# Designing a minibinder against the UPF0102 protein A2Y75_05865

A site that combines hydrophobic side chains, exposed backbone and charged residues poses a chemical problem: a binder must cover the nonpolar surface while supplying partners for the polar groups it separates from water. The target here, the UPF0102 protein A2Y75_05865 from Actinomycetota, presented such a mixture across a helix, nearby strands and their loops.

Target sequence: MRNMGLRQIGIAGEDKACRFLRWHGYHILERNYRSPFGELDIIASRGKWLVFCEVKARSSGERDMALAAVDGTRQQRMARAASHYLSAKGNNEKDCRFDVIALLKDGAKWRIEHVKDAFEVSQS

The starting design was a 68-residue minibinder with a helix and four strands.

Starting sequence: ELSIREVAREMKRRGIKEPVDTLTYDGTTVEFYNVDAGNRSYTLAVKRFRDKSGREREVYFLFRRRRR

Predicted structure:
Amino acid sequence: MRNMGLRQIGIAGEDKACRFLRWHGYHILERNYRSPFGELDIIASRGKWLVFCEVKARSSGERDMALAAVDGTRQQRMARAASHYLSAKGNNEKDCRFDVIALLKDGAKWRIEHVKDAFEVSQS
Amino acid sequence: ELSIREVAREMKRRGIKEPVDTLTYDGTTVEFYNVDAGNRSYTLAVKRFRDKSGREREVYFLFRRRRR
Repeated sequence: MRNMGLRQIGIAGEDKACRFLRWHGYHILERNYRSPFGELDIIASRGKWLVFCEVKARSSGERDMALAAVDGTRQQRMARAASHYLSAKGNNEKDCRFDVIALLKDGAKWRIEHVKDAFEVSQS
Repeated sequence: ELSIREVAREMKRRGIKEPVDTLTYDGTTVEFYNVDAGNRSYTLAVKRFRDKSGREREVYFLFRRRRR
């Protein structure tokens, strides 16, 4: 049952995350950005910030911010996708960061938590 | 907290030449450099490409690391 909800969240959850970002002043640059080396759910900008986002769903029983953490393999794929985006599209200097948009199921509703600077570019 | 230009200047001042990661795609390179300054760590992404006039260009992107 919960896996079916998470699969549906992939489509509707991304829409919710994009609306959330727009309401907070972000311009959505890319959705479902794919590269030969990895992918990113959302790329957005606000002022000097260029933000690479992952959208994650959490059950109502999972309130630990650590569950918004992105494992090392996923981090590497996101960093490689970001590098590819910069190679293709980055024309102006930006401060960059990786964020997670956590969707928390709260009964029949979803709450959104924006975890800024969720992880750093891997350094080995 | 340093700005993008300050981190780039520090990288050059220290002679940091070895990227921790490099991507080349369609004639453009993006190299990642770790730069430690004060009690903070930075990762500077340096995009190198040739513009329409044939001039080589660099564009910098700054990823901040957590405070130590």

Each variant was made by mutating the running best, initially this starting design, and was then compared with it. All structures and effects on binding came from computational prediction, and none was measured.

## 1. F63H

The binder's Phe63, on strand 4, sat against a hydrophobic cluster formed by target Phe52, Leu86, Cys96, Phe98 and Val121. Histidine was predicted to weaken binding greatly, and the mutation was dropped. No reliable bound arrangement emerged, probably because the smaller, polar ring suited these nonpolar surroundings poorly.

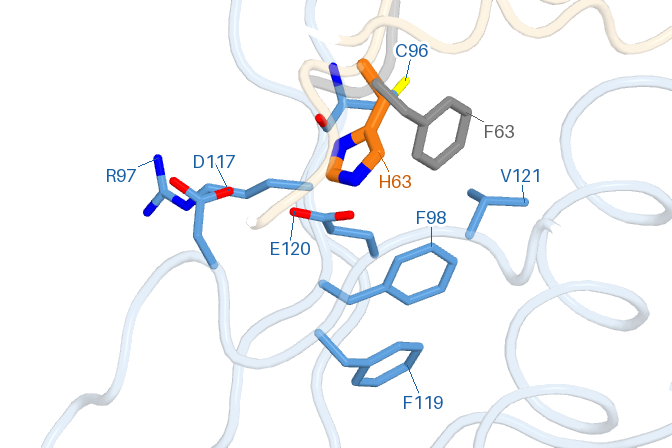
F63H laid onto the earlier pose, with the old side chain gray, the new one orange and target residues, including Cys96, Phe98 and Val121, blue. Throughout, dashed lines are the polar contacts of just the one model drawn; some don't hold up in repeat predictions, and the text doesn't count them.

## 2. V59Q

Earlier on strand 4, binder Val59 touched the target loop at Asn91, Asn92 and Glu93. Predicted binding was essentially unchanged with glutamine, so valine stayed. Gln59 hydrogen-bonded to the backbone of target Asn91, but neighboring contacts were both gained and lost, suggesting an even exchange.

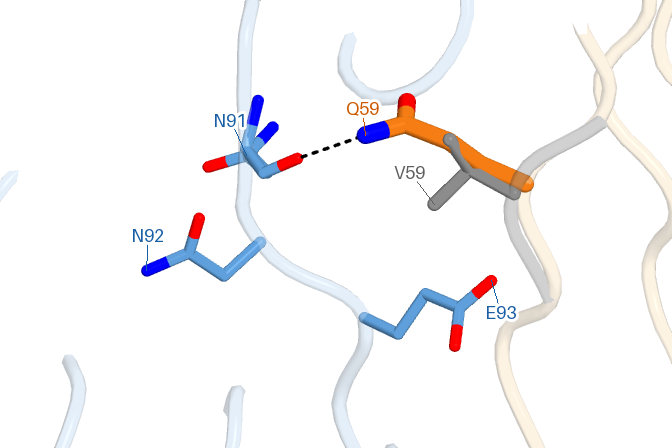
V59Q beside target Asn91, Asn92 and Glu93.

## 3. F63A

This mutation removed the ring that binder Phe63 placed against the target's hydrophobic cluster. It was predicted to weaken binding severely and was discarded. The binder could not be placed with confidence. Alanine is nonpolar but small, so the site apparently needed bulk as well.

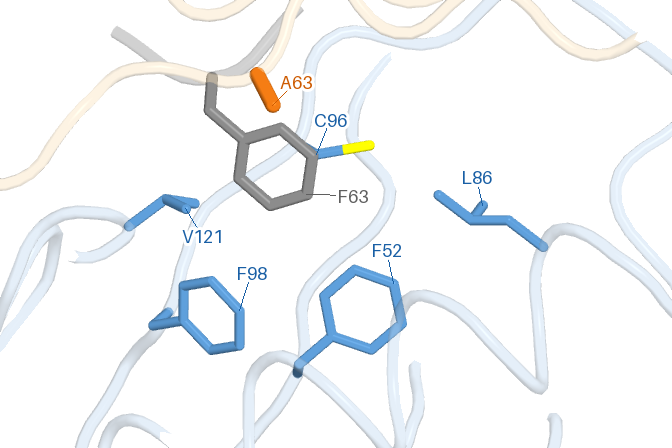
F63A overlaid on the earlier pose, near target Phe52, Leu86 and Phe98.

## 4. I4F, D21N, L23V and F61S

Binder Ile4, on the helix, touched target Glu93 through Asp95. On strand 1, Asp21 formed a salt bridge with target Arg80, and Leu23 met target Phe37, Ser83 and His84. Phe61, on strand 4, lay against target Leu86, Gly90, Lys94 and Cys96.

Together the mutations were predicted to weaken binding sharply, and none was kept. The complex became uncertain. Losing the Phe61 ring was a plausible cause, although it was not isolated.

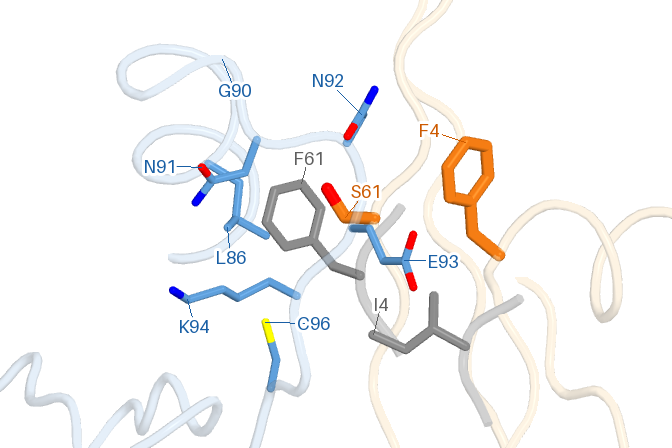
F61S and I4F with target Leu86, Glu93, Lys94 and Cys96.

## 5. R64V

Arg64, on binder strand 4, formed a salt bridge with target Asp95. Predicted binding was far weaker with valine, so arginine remained. No dependable pose was found, perhaps because a short, uncharged side chain could not replace that pairing.

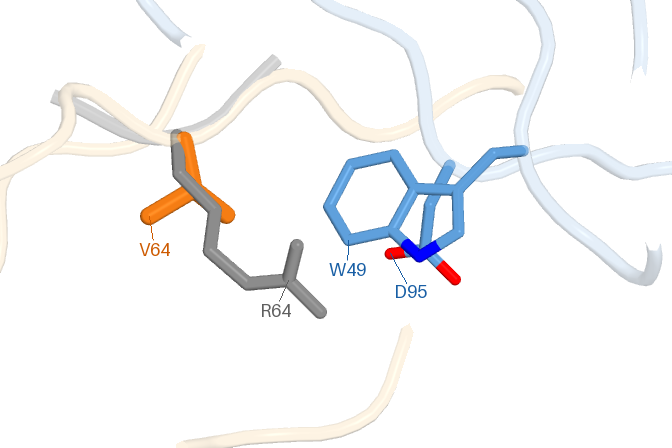
R64V on the earlier pose, beside target Trp49 and Asp95.

## 6. K47I, V59A, Y60L and R64I

Lys47, on binder strand 3, hydrogen-bonded to the backbone of target Leu86 and Gly90. Binder Val59 and Tyr60 both touched target Glu93, while Arg64 paired with target Asp95. The combination was predicted to weaken binding greatly and was rejected. Its placement was unresolved. Losing Arg64 might have sufficed, as in variant 5, but isoleucine also could not reproduce the lysine's hydrogen bonds.

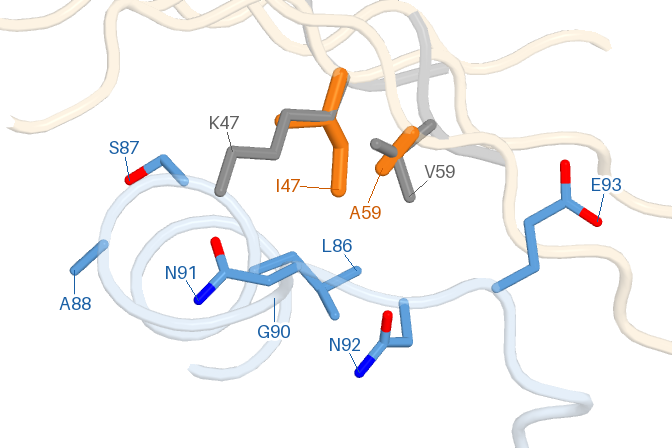
K47I and V59A on the earlier pose, near target Leu86, Gly90 and Glu93.

## 7. T43Q

Thr43, on binder strand 3, rested against target Val121. Glutamine was predicted to strengthen binding greatly, and this variant became the running best.

Gln43 still touched Val121. Elsewhere, binder Arg40 gained a salt bridge with target Glu120, Phe49 reached target Asn91, and Tyr60 made a backbone hydrogen bond to target Glu93. Binder Arg5 lost its salt bridge, and Val59 some loop contacts. The longer side chain may have helped the sheet settle differently, since its own contact did not explain the gain.

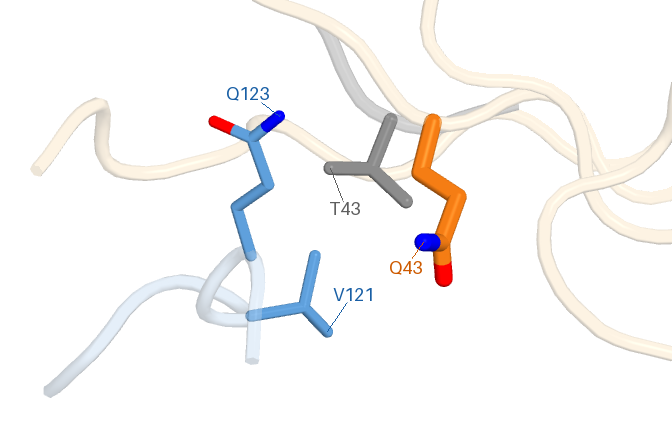
T43Q beside target Val121 and Gln123.

## 8. T29V, F32Y, Q43T and V59E

On binder strand 2, Thr29 had no consistent partner and Phe32 touched target Ser83. Binder Gln43 and Val59 met target Val121 and Glu93, respectively. Much weaker binding was predicted, and the running best stood. No trustworthy complex formed. Reversing T43Q probably contributed, and Glu59 may have repelled target Glu93.

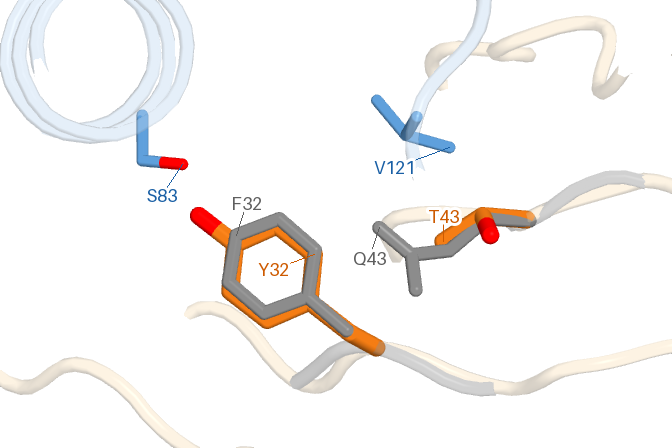
F32Y and Q43T overlaid on the earlier pose, with target Ser83 and Val121.

## 9. L23K, V59A, F63L and R68E

Binder Leu23 touched target Ser83, Val59 met target Glu93, Phe63 occupied the hydrophobic cluster, and the terminal Arg68 grazed target Gln123. These mutations were predicted to weaken binding severely and were dropped. The binding mode was uncertain. Leucine may have underfilled the space left by Phe63, though the other mutations could have shared responsibility.

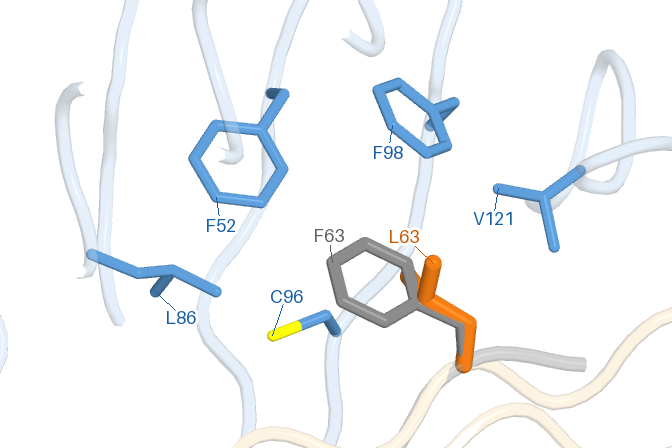
F63L on the earlier pose, among target Phe52, Leu86, Phe98 and Val121.

## 10. M11R

Met11, on the binder's helix, made no lasting contact with the target. Arginine left predicted binding about the same and was not adopted. It also found no steady partner, consistent with a position outside the interface, although binder Ile4 regained contact with target Asp95.

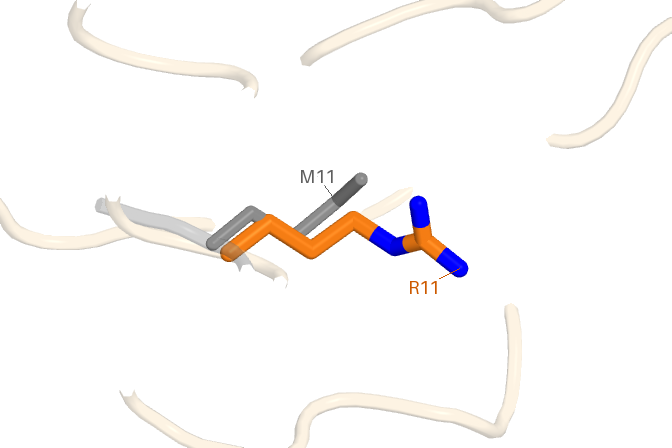
M11R, with no target residue near enough to be drawn.

## 11. E58V

Glu58, on binder strand 4, only brushed target Glu93. Valine made no appreciable difference to predicted binding, so glutamate stayed. The contact remained marginal, suggesting that the two acidic groups had been too loosely associated for their repulsion to matter.

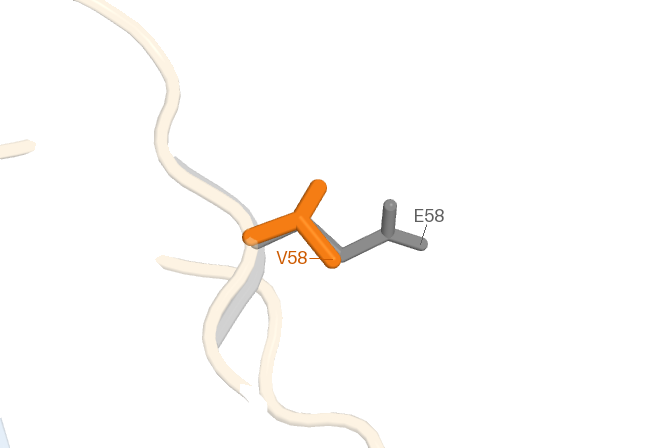
E58V, with no target residue within drawing distance.

## 12. V59Y

In the running best, binder Val59 lay against target Glu93. Tyrosine was predicted to weaken binding and was rejected. Tyr59 spread across target Asn91 through Glu93 and hydrogen-bonded to the Asn91 backbone, but binder Lys47 and Phe49 lost their contacts with that asparagine. The large ring apparently displaced more useful interactions than it supplied.

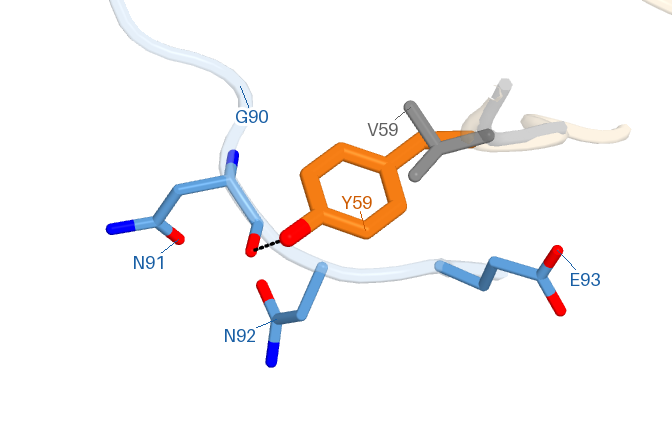
V59Y beside the target loop from Gly90 to Glu93.

## 13. E18R, L23V, F32S and A45Q

Glu18, in a binder loop, had no regular target contact. Binder Leu23 and Phe32 both touched target Ser83, while Ala45, on strand 3, scarcely reached target Leu86. This set was predicted to strengthen binding, and all four mutations joined T43Q in the running best.

Gln45 hydrogen-bonded to target Ser83, which Ser32 only grazed, and Val23 fitted against target Phe37, Ser83 and His84. Binder Asp21 recovered its salt bridge with target Arg80, while Arg18 remained unengaged. Smaller side chains may have made room for a polar partner for Ser83, but no mutation could be credited individually.

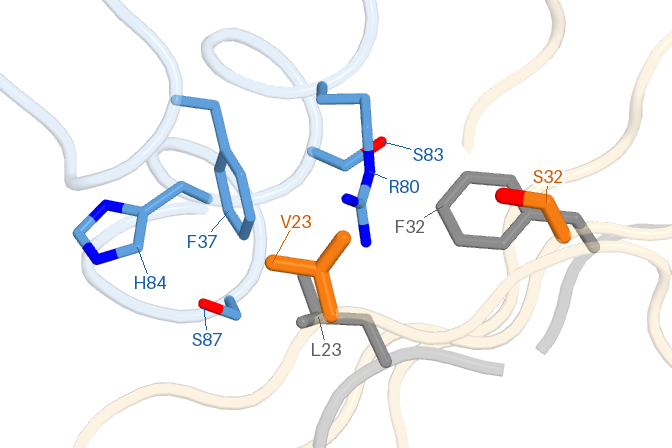
L23V and F32S near target Phe37, Arg80, Ser83 and His84.

## 14. T22K, N34K, F61L and R67Y

Binder Thr22, Asn34 and Arg67 lightly touched target Arg80, Ser124 and Gln123, respectively, whereas Phe61 packed against target Leu86, Gly90 and Cys96. Predicted binding weakened greatly, and the variant was set aside. It lacked a well-defined pose. F61L altered the most engaged residue and was a likely contributor, though it was not tested alone.

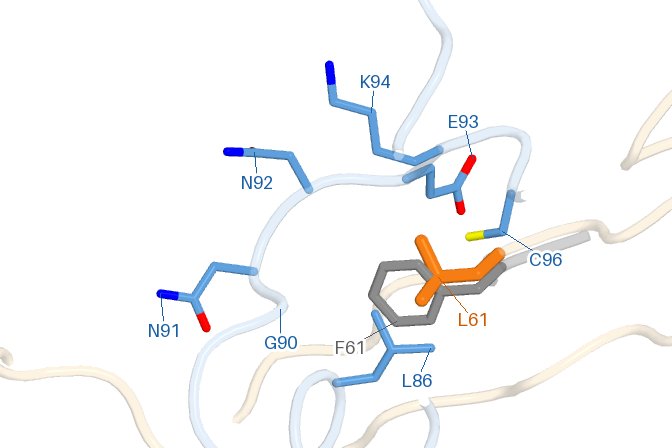
F61L laid onto the earlier pose, near target Leu86, Gly90 and Cys96.

## 15. D21G, E58K, F61P and R64G

Binder Asp21 paired with target Arg80, Glu58 skimmed target Glu93, and Phe61 covered target Leu86, Gly90 and Cys96. Binder Arg64 now touched target Glu120 and shared a backbone hydrogen bond with target Val121.

The mutations were predicted to weaken binding drastically and were discarded. No convincing complex emerged. Besides removing side-chain contacts, they may have disrupted strand 4, because proline lacks a backbone hydrogen-bond donor and glycine adds flexibility.

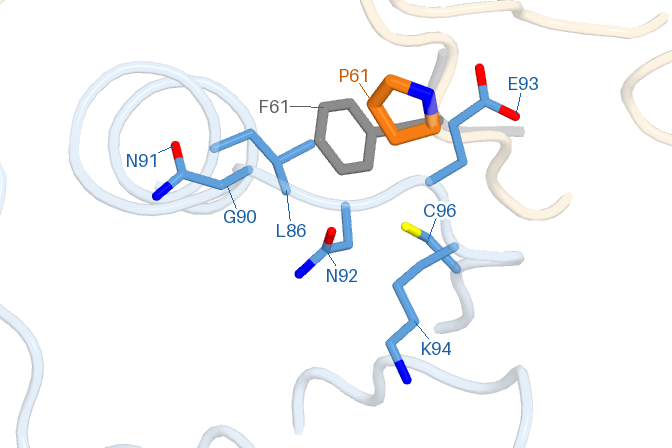
F61P on the earlier pose, with target Leu86, Gly90, Lys94 and Cys96.

## 16. F49D

Phe49, on binder strand 3, leaned on target Asn91. Aspartate was predicted to weaken binding greatly, so phenylalanine was retained. Asp49 made no steady contact, binder Lys47 lost its hydrogen bond to target Asn91, and Tyr60 lost its backbone bond to target Glu93. The ring seemed to support a wider network along this loop.

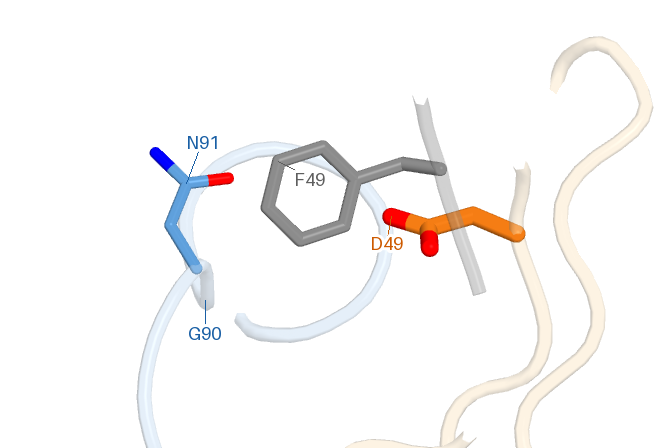
F49D beside target Gly90 and Asn91.

## 17. K47H, F49Y, Y60F and F63E

Binder Lys47 hydrogen-bonded to target Asn91 and the backbone of target Leu86, Ser87 and Gly90. Binder Phe49 and Tyr60 met target Asn91 and Glu93, respectively, and Phe63 sat in the hydrophobic cluster. A large weakening of binding was predicted, and nothing was carried forward. The binder had no reliable position. Placing a charge in the cluster was probably costly, as shortening Lys47 may also have been.

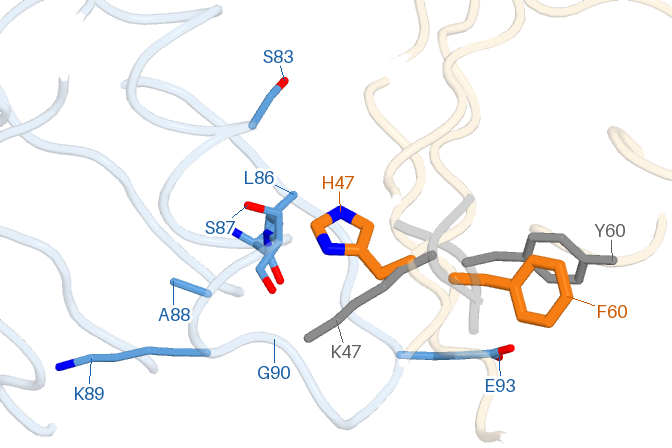
K47H and Y60F on the earlier pose, near target Leu86, Ser87, Gly90 and Glu93.

## 18. V23I, Q43T, Q45A and F49Y

Binder Val23 touched target Phe37, Ser83 and His84, Gln43 met target Val121, Gln45 bonded to target Ser83, and Phe49 contacted target Asn91. The variant was predicted to weaken binding sharply and was not kept.

Ile23 retained valine's partners, but Thr43 and Tyr49 had no stable contacts and Ala45 could not bond to Ser83. Binder Arg64 also lost its backbone bond with target Val121. Removing the glutamines probably mattered, although their effects could not be separated from the others.

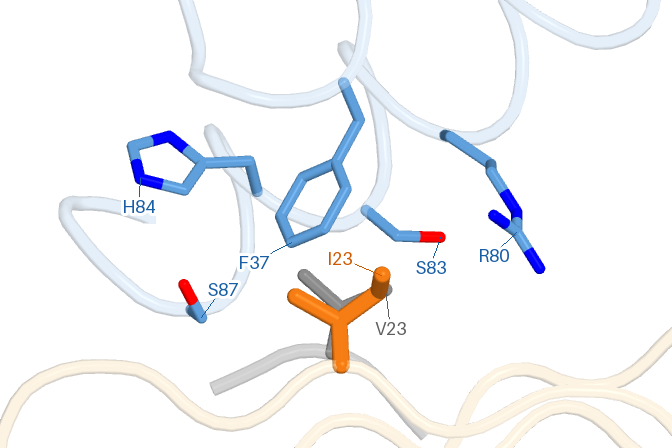
V23I near target Phe37, Ser83 and His84.

## 19. F49S, V59E, F61W and F63G

Binder Phe49 and Val59 both touched target Asn91, while Phe61 and Phe63 shared target Leu86 and Cys96. Binding was predicted to weaken greatly, leaving the running best in place. The complex could not be modelled confidently. Loss of the Phe63 ring offered a likely explanation, given the result with alanine.

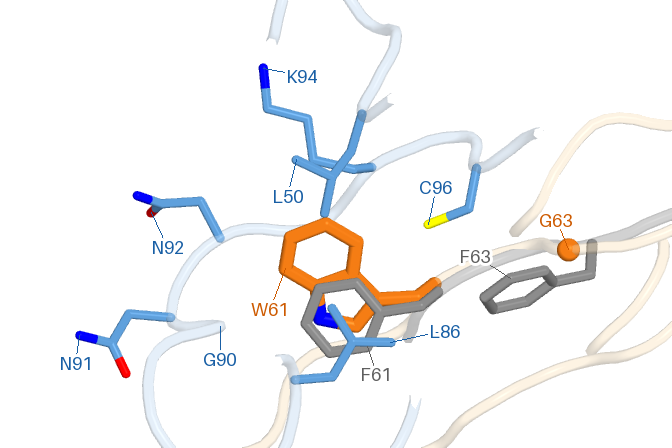
F61W and F63G overlaid on the earlier pose, near target Leu86, Gly90 and Cys96.

## What the target favored in a binder

The overall best was variant 13, carrying E18R, L23V, F32S, T43Q and A45Q. Its interface was modelled with confidence, and its predicted binding was far stronger than that of the starting design.

Final sequence: ELSIREVAREMKRRGIKRPVDTVTYDGTTVESYNVDAGNRSYQLQVKRFRDKSGREREVYFLFRRRRR

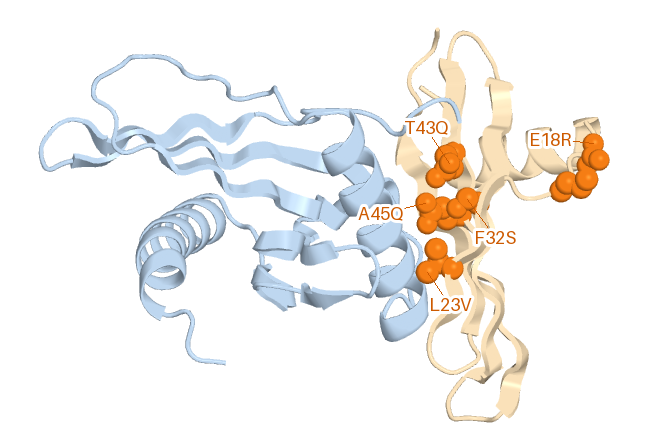
The final complex, with the target pale blue, the binder pale orange and side chains that differ from the start as orange spheres.

The predictions favored an aromatic core on binder strand 4, with Phe63 in the target's hydrophobic cluster and Phe61 beside it. Between them, the Leu62 backbone paired with target Lys94 and Cys96. Single mutations supported the need for Phe63, whereas Phe61 was changed only in combinations.

Around this core, the favored binder side chains were glutamine at 43 against target Val121, phenylalanine at 49 against target Asn91, and arginine at 64. Less direct evidence supported Lys47 at the end of the target helix, Gln45 facing target Ser83, and compact residues at 23 and 32. Binder Asp21 and Arg40 complemented the charges of target Arg80 and Glu120.

The predictions disfavored small or polar replacements at binder position 63, aspartate at 49, valine at 64 and a bulky tyrosine at 59, while the mutations at 11 and 58 made little difference. Overall, they favored preserving the aromatic core and the network around target Asn91, with long polar side chains reaching the surrounding surface.